# Nanobody recognition of a Vibrio Hpt domain

The target is an Hpt domain-containing protein from Vibrio. Its binding site is largely helical, with hydrophobic residues such as Ile47, Leu49, Ile52 and Trp91 lying among the charged Glu50, Arg51 and Asp87.

Target sequence: PADMQHHMATVYLETMTEDLEALKAHLHEPKHLLQTVHKIKGGLAQIGLERIHQSALLTEQLGRSDSPLYQTALERLITDLELSVNDVHHWVTQHT

The binder is a 125-residue nanobody that engages this site through all three CDR loops.

Starting sequence: QVQLVESGGGVVQTGDSLMLSCTVSGHISILRSIGWFRQTPRKQREFVAAIKLVTDRTIYGNSVKGRFTVSRDNAKNMVYLRMNSLKPEDTAVYFCAVLKYLLEDSDPLAQADYWGQGTQVTVSS

Predicted starting complex, target first:
Amino acid sequence: PADMQHHMATVYLETMTEDLEALKAHLHEPKHLLQTVHKIKGGLAQIGLERIHQSALLTEQLGRSDSPLYQTALERLITDLELSVNDVHHWVTQHT
Amino acid sequence: QVQLVESGGGVVQTGDSLMLSCTVSGHISILRSIGWFRQTPRKQREFVAAIKLVTDRTIYGNSVKGRFTVSRDNAKNMVYLRMNSLKPEDTAVYFCAVLKYLLEDSDPLAQADYWGQGTQVTVSS
Repeated sequence: PADMQHHMATVYLETMTEDLEALKAHLHEPKHLLQTVHKIKGGLAQIGLERIHQSALLTEQLGRSDSPLYQTALERLITDLELSVNDVHHWVTQHT
Repeated sequence: QVQLVESGGGVVQTGDSLMLSCTVSGHISILRSIGWFRQTPRKQREFVAAIKLVTDRTIYGNSVKGRFTVSRDNAKNMVYLRMNSLKPEDTAVYFCAVLKYLLEDSDPLAQADYWGQGTQVTVSS
């Protein structure tokens, strides 16, 4: 239903915009971002962004293992999240 | 629950135009895309075009860019593929499908969850 779609979009914007800014602001200290990545992973599973959810899962695993790939995975996750936030924001502005 | 039904296929001549329709029933998240694919015997399905439901942004396969247009009518839950300047090489069964959220490097075929039954398009010389 249309009201459910708008609700889900609004909740996504409210929560993901804050988390995305935290990732960008603290990218220089990526080990401090594991809680934020975990939270983002949970939110993506709820809205059906399966491929970005898989990226967040991999990013979390790389961070927990101190992989040299963690920084790159974080940057990719940020890029993908920015696309989705921009798309959802656009949709909300067209259906307000 | 989600169902897709293609229509509008037929036999046309080289240079003709044809419009295919995909009727979408059931609930689909705004984060999904609807894509068009085509298949000839002995080949895998080839991506033709897609439309992202969240933005109406469109994506085209290289072989059809400039000739085909994907669009939709939200009020009717319909997605269309308008095919102009048809060639014998466009002869195929055309399918619509529901796709997961598309990223810039997505392979649209790999993202397809639900498929329609297909409609035949035949382009004569």

Residues are numbered sequentially along each chain, not by an antibody scheme. All structures and outcomes are computed predictions about the interface, not measurements. Each design is compared with the parent sequence, the best one up to that point. Mutations are always in the binder.

## Thr55Glu

Under Thr55Glu, predicted affinity goes down. In CDR2, Thr55 rests against the target's Asp87. Glutamate brings a second negative charge to that spot, and repulsion is the likely cost.

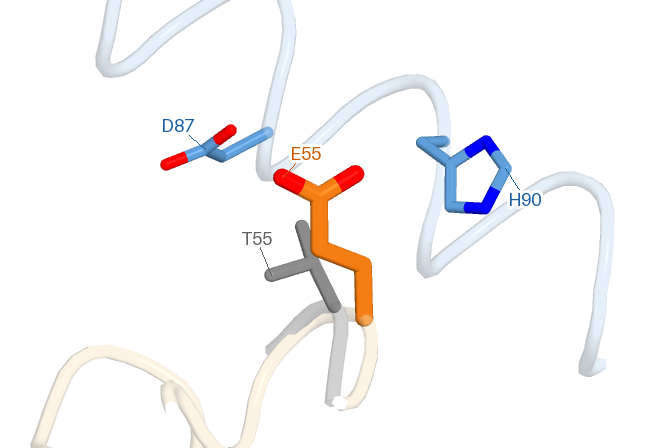
Thr55Glu beside target Asp87 and His90, with the old side chain gray, the new one orange and target residues blue. The close-ups each come from a single predicted structure, whose polar contacts are dashed; only those that persist from model to model count as bonds in the text.

## Tyr101Lys

Tyr101Lys is expected to weaken the complex greatly. This CDR3 tyrosine lies against target Leu49, Ile52, Leu83, Ser84 and Asp87, hydrogen bonding to Asp87 and to the backbone of Leu83 and Ser84. With lysine, no reliable binding mode emerges, probably because a flexible, charged chain cannot replace the ring and its hydroxyl.

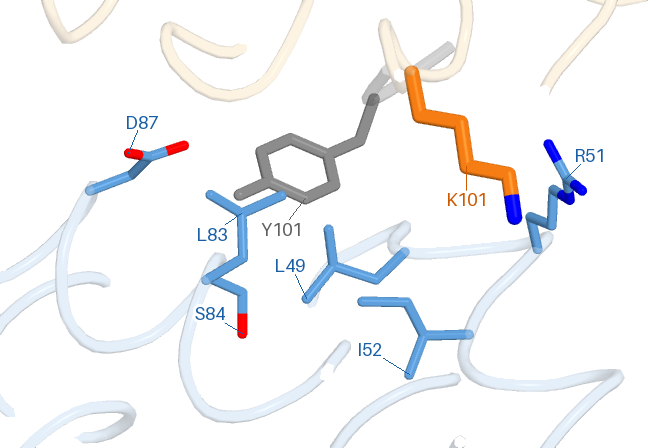
Tyr101Lys, overlaid on the parent's pose, near target Leu49, Ile52 and Asp87.

## Asp105Asn

Asp105Asn leaves modelled binding far below that of the parent sequence. In CDR3, Asp105 forms salt bridges with target Arg51 and Arg76. Asparagine is similar in size but neutral, and the pose becomes uncertain, suggesting that the charge matters.

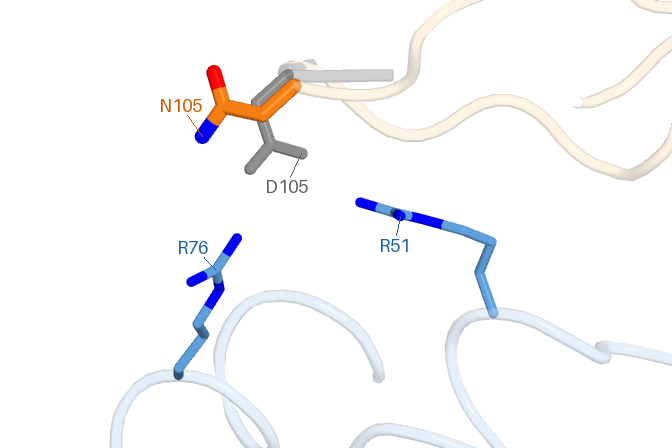
Asp105Asn with target Arg51 and Arg76.

## Arg32Asp, Leu53Ile and Val54Ile

The Arg32Asp, Leu53Ile, Val54Ile mutant looks like a large step backward in the prediction. In the parent sequence, Arg32 of CDR1 pairs with target Glu50, while in CDR2 Leu53 grazes Trp91 and Val54 contacts Asp87 and Trp91. The mutant has no dependable pose. An aspartate facing Glu50 could be repelled, but the three effects cannot be separated.

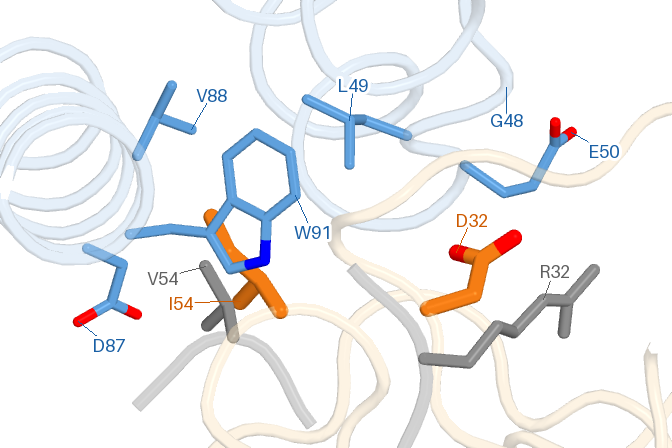
Val54Ile and Arg32Asp with target Glu50, Asp87 and Trp91.

## Ile28Val, Leu53Tyr and Leu103Gly

Under Ile28Val, Leu53Tyr and Leu103Gly, computed affinity falls sharply. Ile28 of CDR1 and Leu53 only skim target Gln5 and Trp91, respectively, whereas Leu103 of CDR3 sits against Arg51, Ile52 and Asp80. Removing that leucine side chain may explain why docking becomes unreliable, though it is not tested alone.

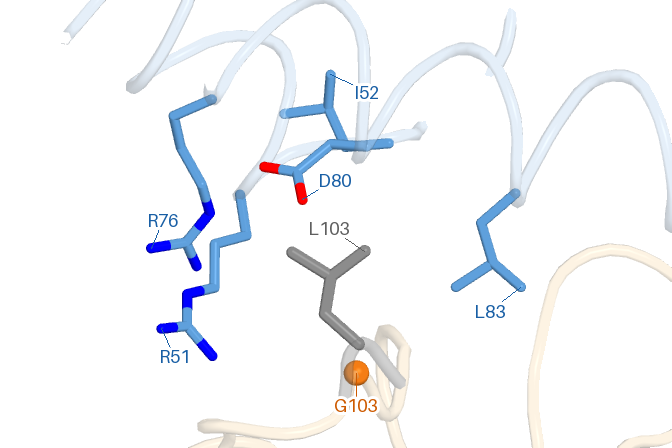
Leu103Gly, overlaid on the parent's pose, near target Arg51, Ile52 and Asp80.

## Asp105Tyr

Asp105Tyr is expected to weaken the complex severely. Tyrosine cannot form the salt bridges to target Arg51 and Arg76, and the binder's placement is left in doubt. As with asparagine, loss of the negative charge is the simplest explanation.

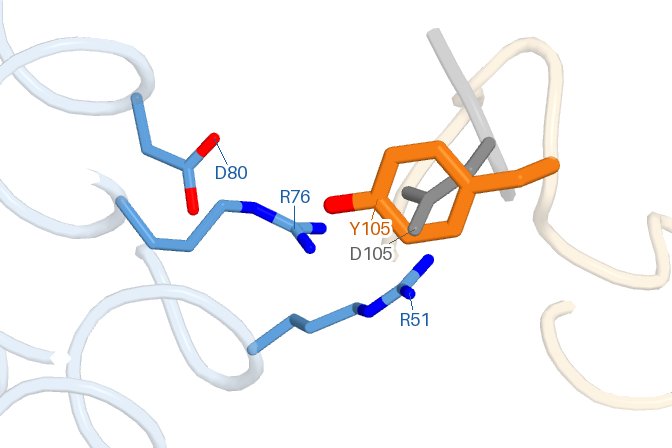
Asp105Tyr, overlaid on the parent's pose, with target Arg51, Arg76 and Asp80.

## Tyr101Thr

Tyr101Thr puts predicted binding far below that of the parent sequence, with no trustworthy pose. Threonine keeps a hydroxyl but is probably too short to cover target Leu49 and Ile52 while reaching Ser84 and Asp87.

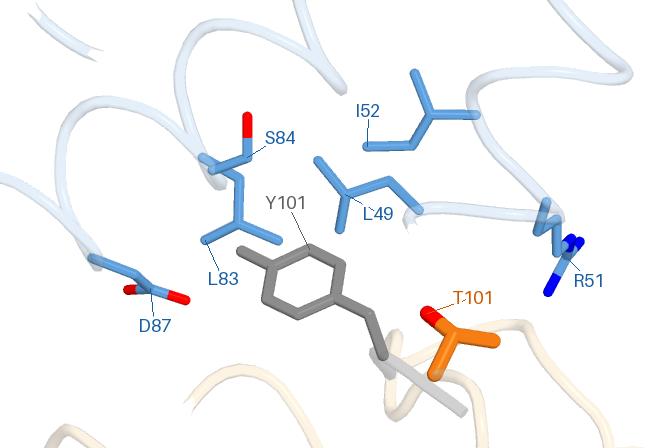
Tyr101Thr, overlaid on the parent's pose, near target Ile52, Ser84 and Asp87.

## Val54Leu

The Val54Leu mutant looks like a step backward in the model. Leucine keeps valine's contacts with target Asp87 and Trp91 and adds Val88, while binder Ile30 gains a backbone hydrogen bond to target Gln5. These contacts do not explain the decline, although leucine's branching may suit the space less well.

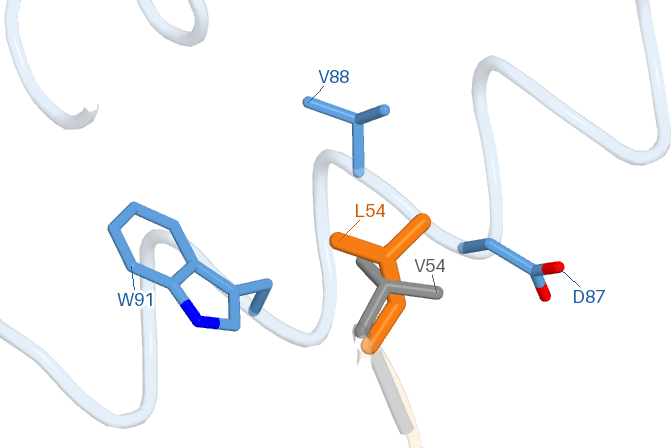
Val54Leu with target Asp87, Val88 and Trp91.

## Leu31Tyr, Thr55His and Tyr101Phe

Under Leu31Tyr, Thr55His and Tyr101Phe, predicted affinity drops steeply. Larger rings replace CDR1's Leu31, which lies on target Ile47 and Leu49, and Thr55 beside Asp87. Position 101 loses its hydroxyl. Either crowding or lost hydrogen bonds could account for the unresolved pose.

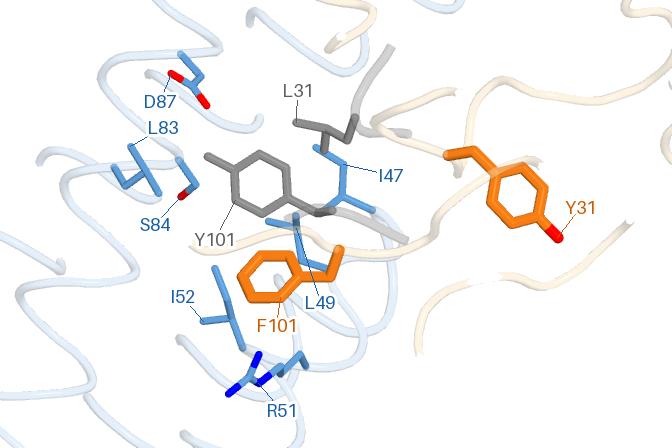
Tyr101Phe and Leu31Tyr, overlaid on the parent's pose, near target Ile47, Leu49 and Asp87.

## Tyr101Gly, Asp105Glu and Ser106Phe

Together, Tyr101Gly, Asp105Glu and Ser106Phe are expected to weaken the complex greatly. These CDR3 mutations delete the tyrosine ring, lengthen the acid facing target Arg51 and Arg76, and remove the serine hydroxyl that bonds to Arg51. No convincing pose remains. Losing tyrosine could suffice, so this design says little about glutamate at 105.

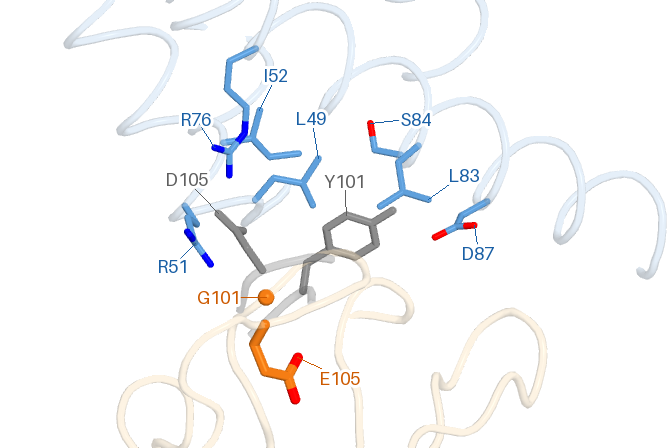
Tyr101Gly and Asp105Glu, overlaid on the parent's pose, near target Arg51, Arg76 and Asp87.

## Ser106Glu

Ser106Glu raises modelled binding above that of the parent sequence. Serine's hydrogen bond to target Arg51 gives way to a salt bridge and side-chain packing, a plausible source of the gain. Binder Ile30 also acquires a backbone hydrogen bond to target Gln5, while binder Arg32 loses its bridge to Glu50 and Leu103 its contact with Arg51. This design becomes the parent sequence.

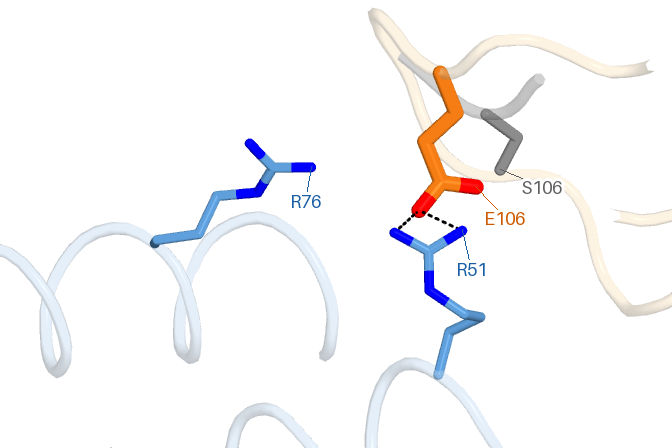
Ser106Glu with target Arg51 and Arg76.

## Thr55Ser

The Thr55Ser mutant looks about even with the parent sequence in the prediction. Threonine now rests on target Asp87 and His90, which the smaller serine only brushes, and binder Arg32 regains its bridge to Glu50. A small, neutral residue seems sufficient here, but the mutation is not retained.

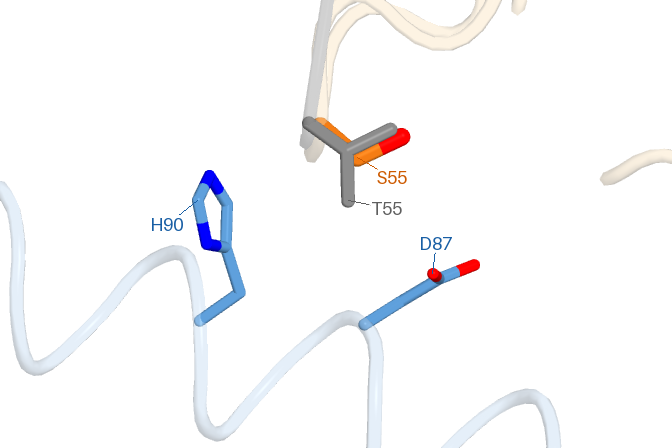
Thr55Ser with target Asp87 and His90.

## Ile30Phe, Val54Ile and Thr55Ser

Under Ile30Phe, Val54Ile and Thr55Ser, computed affinity holds steady. In CDR1, Phe30 keeps the backbone bond to target Gln5 and the contact with Trp91, and adds packing against Gln5 and Ala9. Ile54 reaches Val88, while Ser55 loosens against Asp87 and His90. The added contacts bring no net gain, and the parent sequence stands.

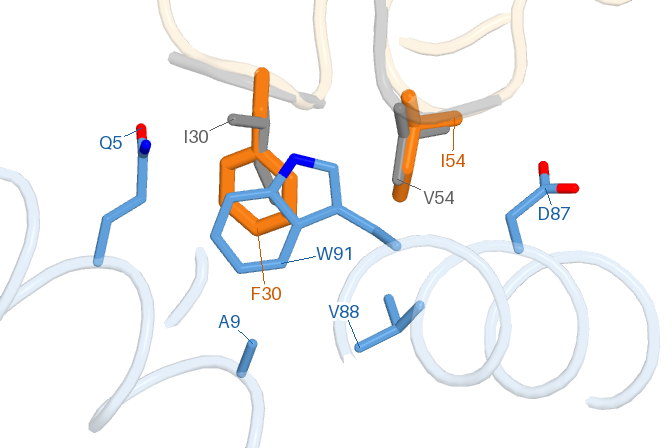
Val54Ile and Ile30Phe with target Gln5, Ala9, Val88 and Trp91.

## His27Ala, Leu102Phe and Glu106Met

His27Ala, Leu102Phe and Glu106Met are expected to weaken the complex drastically. His27 of CDR1 lightly touches target Pro1 and Gln5, and Leu102 of CDR3 skims Leu83. Methionine cannot keep glutamate's bridge to Arg51. The pose becomes uncertain, and no single mutation can be blamed.

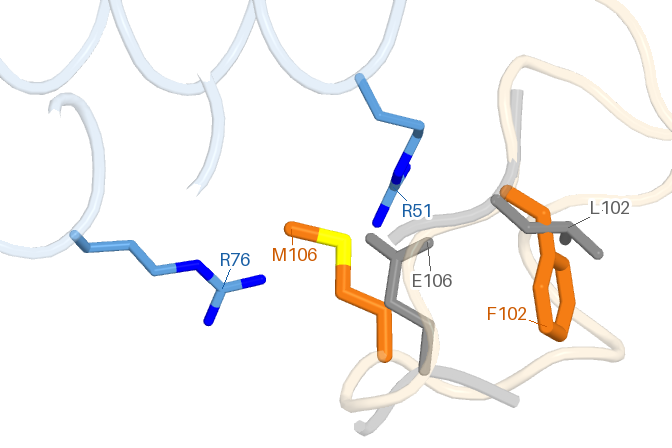
Glu106Met and Leu102Phe with target Arg51 and Arg76.

## Ile30Phe, Val54Ile and Glu106Lys

Ile30Phe, Val54Ile and Glu106Lys lift predicted binding far above that of the parent sequence. Phe30 again extends to target Ala9, and Ile54 to Val88. Lys106 gives up the bridge to Arg51 and makes no stable target contact. Instead, binder Lys100 and Leu103 settle against Arg51, and Tyr101 gains a backbone hydrogen bond to it while losing its packing on Leu83.

The same mutations at 30 and 54 give no gain alongside Ser55 and Glu106, so lysine may help indirectly by letting CDR3 rearrange. It is not tested alone, however. All three mutations enter the parent sequence.

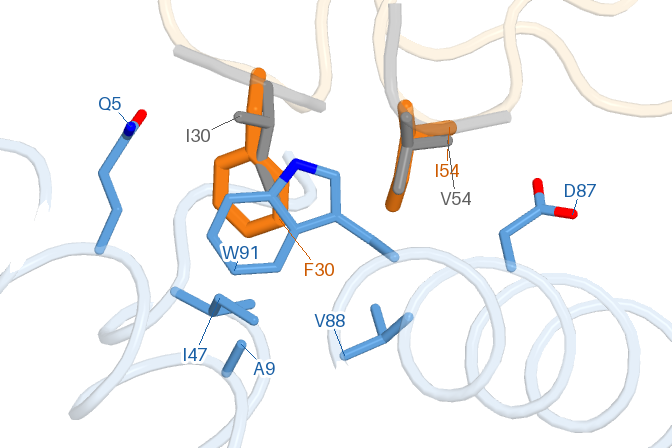
Val54Ile and Ile30Phe with target Gln5, Ala9, Ile47, Val88 and Trp91.

## Arg32Tyr

The Arg32Tyr mutant looks like a major step backward in the model, with no reliable pose. Arg32 now makes only glancing contact with target Glu50, so direct contacts do not explain the loss. Its charge or its influence on loop shape may matter.

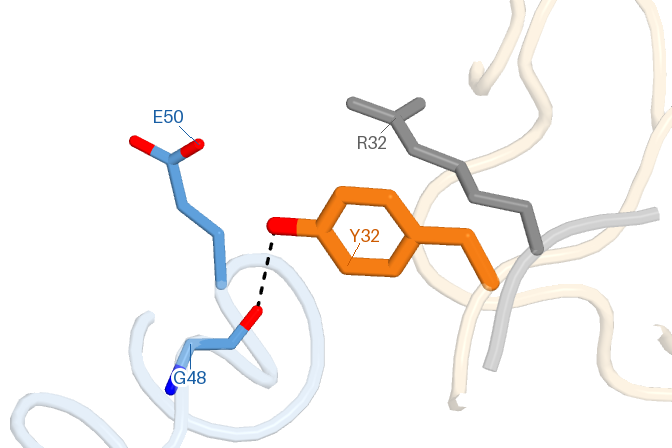
Arg32Tyr with target Gly48 and Glu50.

## Ile54Thr

Under Ile54Thr, predicted affinity falls sharply and the pose becomes doubtful. Isoleucine fits against target Asp87, Val88 and Trp91. Threonine is also beta-branched, but its smaller, polar side chain probably suits this largely hydrophobic patch poorly.

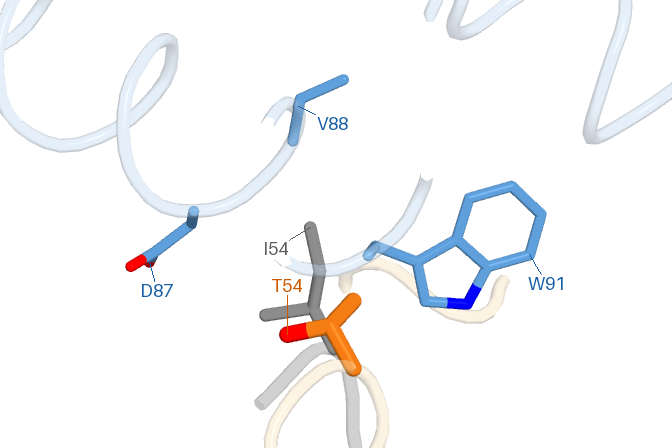
Ile54Thr, overlaid on the parent's pose, with target Asp87, Val88 and Trp91.

## What the target asks of a binder

The best design carries Ile30Phe, Val54Ile and Ser106Lys relative to the start. Its interface is modelled with confidence, and its predicted binding is far stronger.

Final sequence: QVQLVESGGGVVQTGDSLMLSCTVSGHISFLRSIGWFRQTPRKQREFVAAIKLITDRTIYGNSVKGRFTVSRDNAKNMVYLRMNSLKPEDTAVYFCAVLKYLLEDKDPLAQADYWGQGTQVTVSS

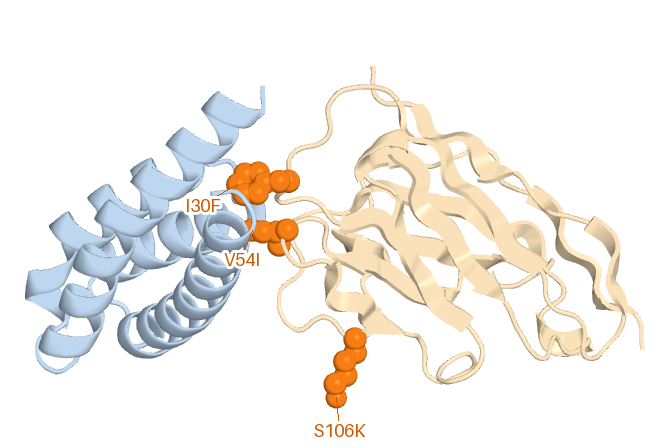
The final complex, with the target pale blue, the binder pale orange and side chains that differ from the start as orange spheres.

The predictions favor tyrosine at binder position 101, spanning target Leu49, Ile52, Ser84 and Asp87, and aspartate at 105, paired with Arg51. At 54 they favor a beta-branched hydrophobic residue against Trp91, and at 55 a small, neutral one. Phe30, Leu31 and Leu103 supply further packing, and binder Lys52 pairs with target Asp87, though none is tested in isolation. Position 106 need not touch the target, and arginine is best kept at 32.

The mutations to avoid, according to the models, are those that replace Tyr101, neutralize Asp105, put an acid at 55 beside target Asp87, or place leucine or threonine at 54.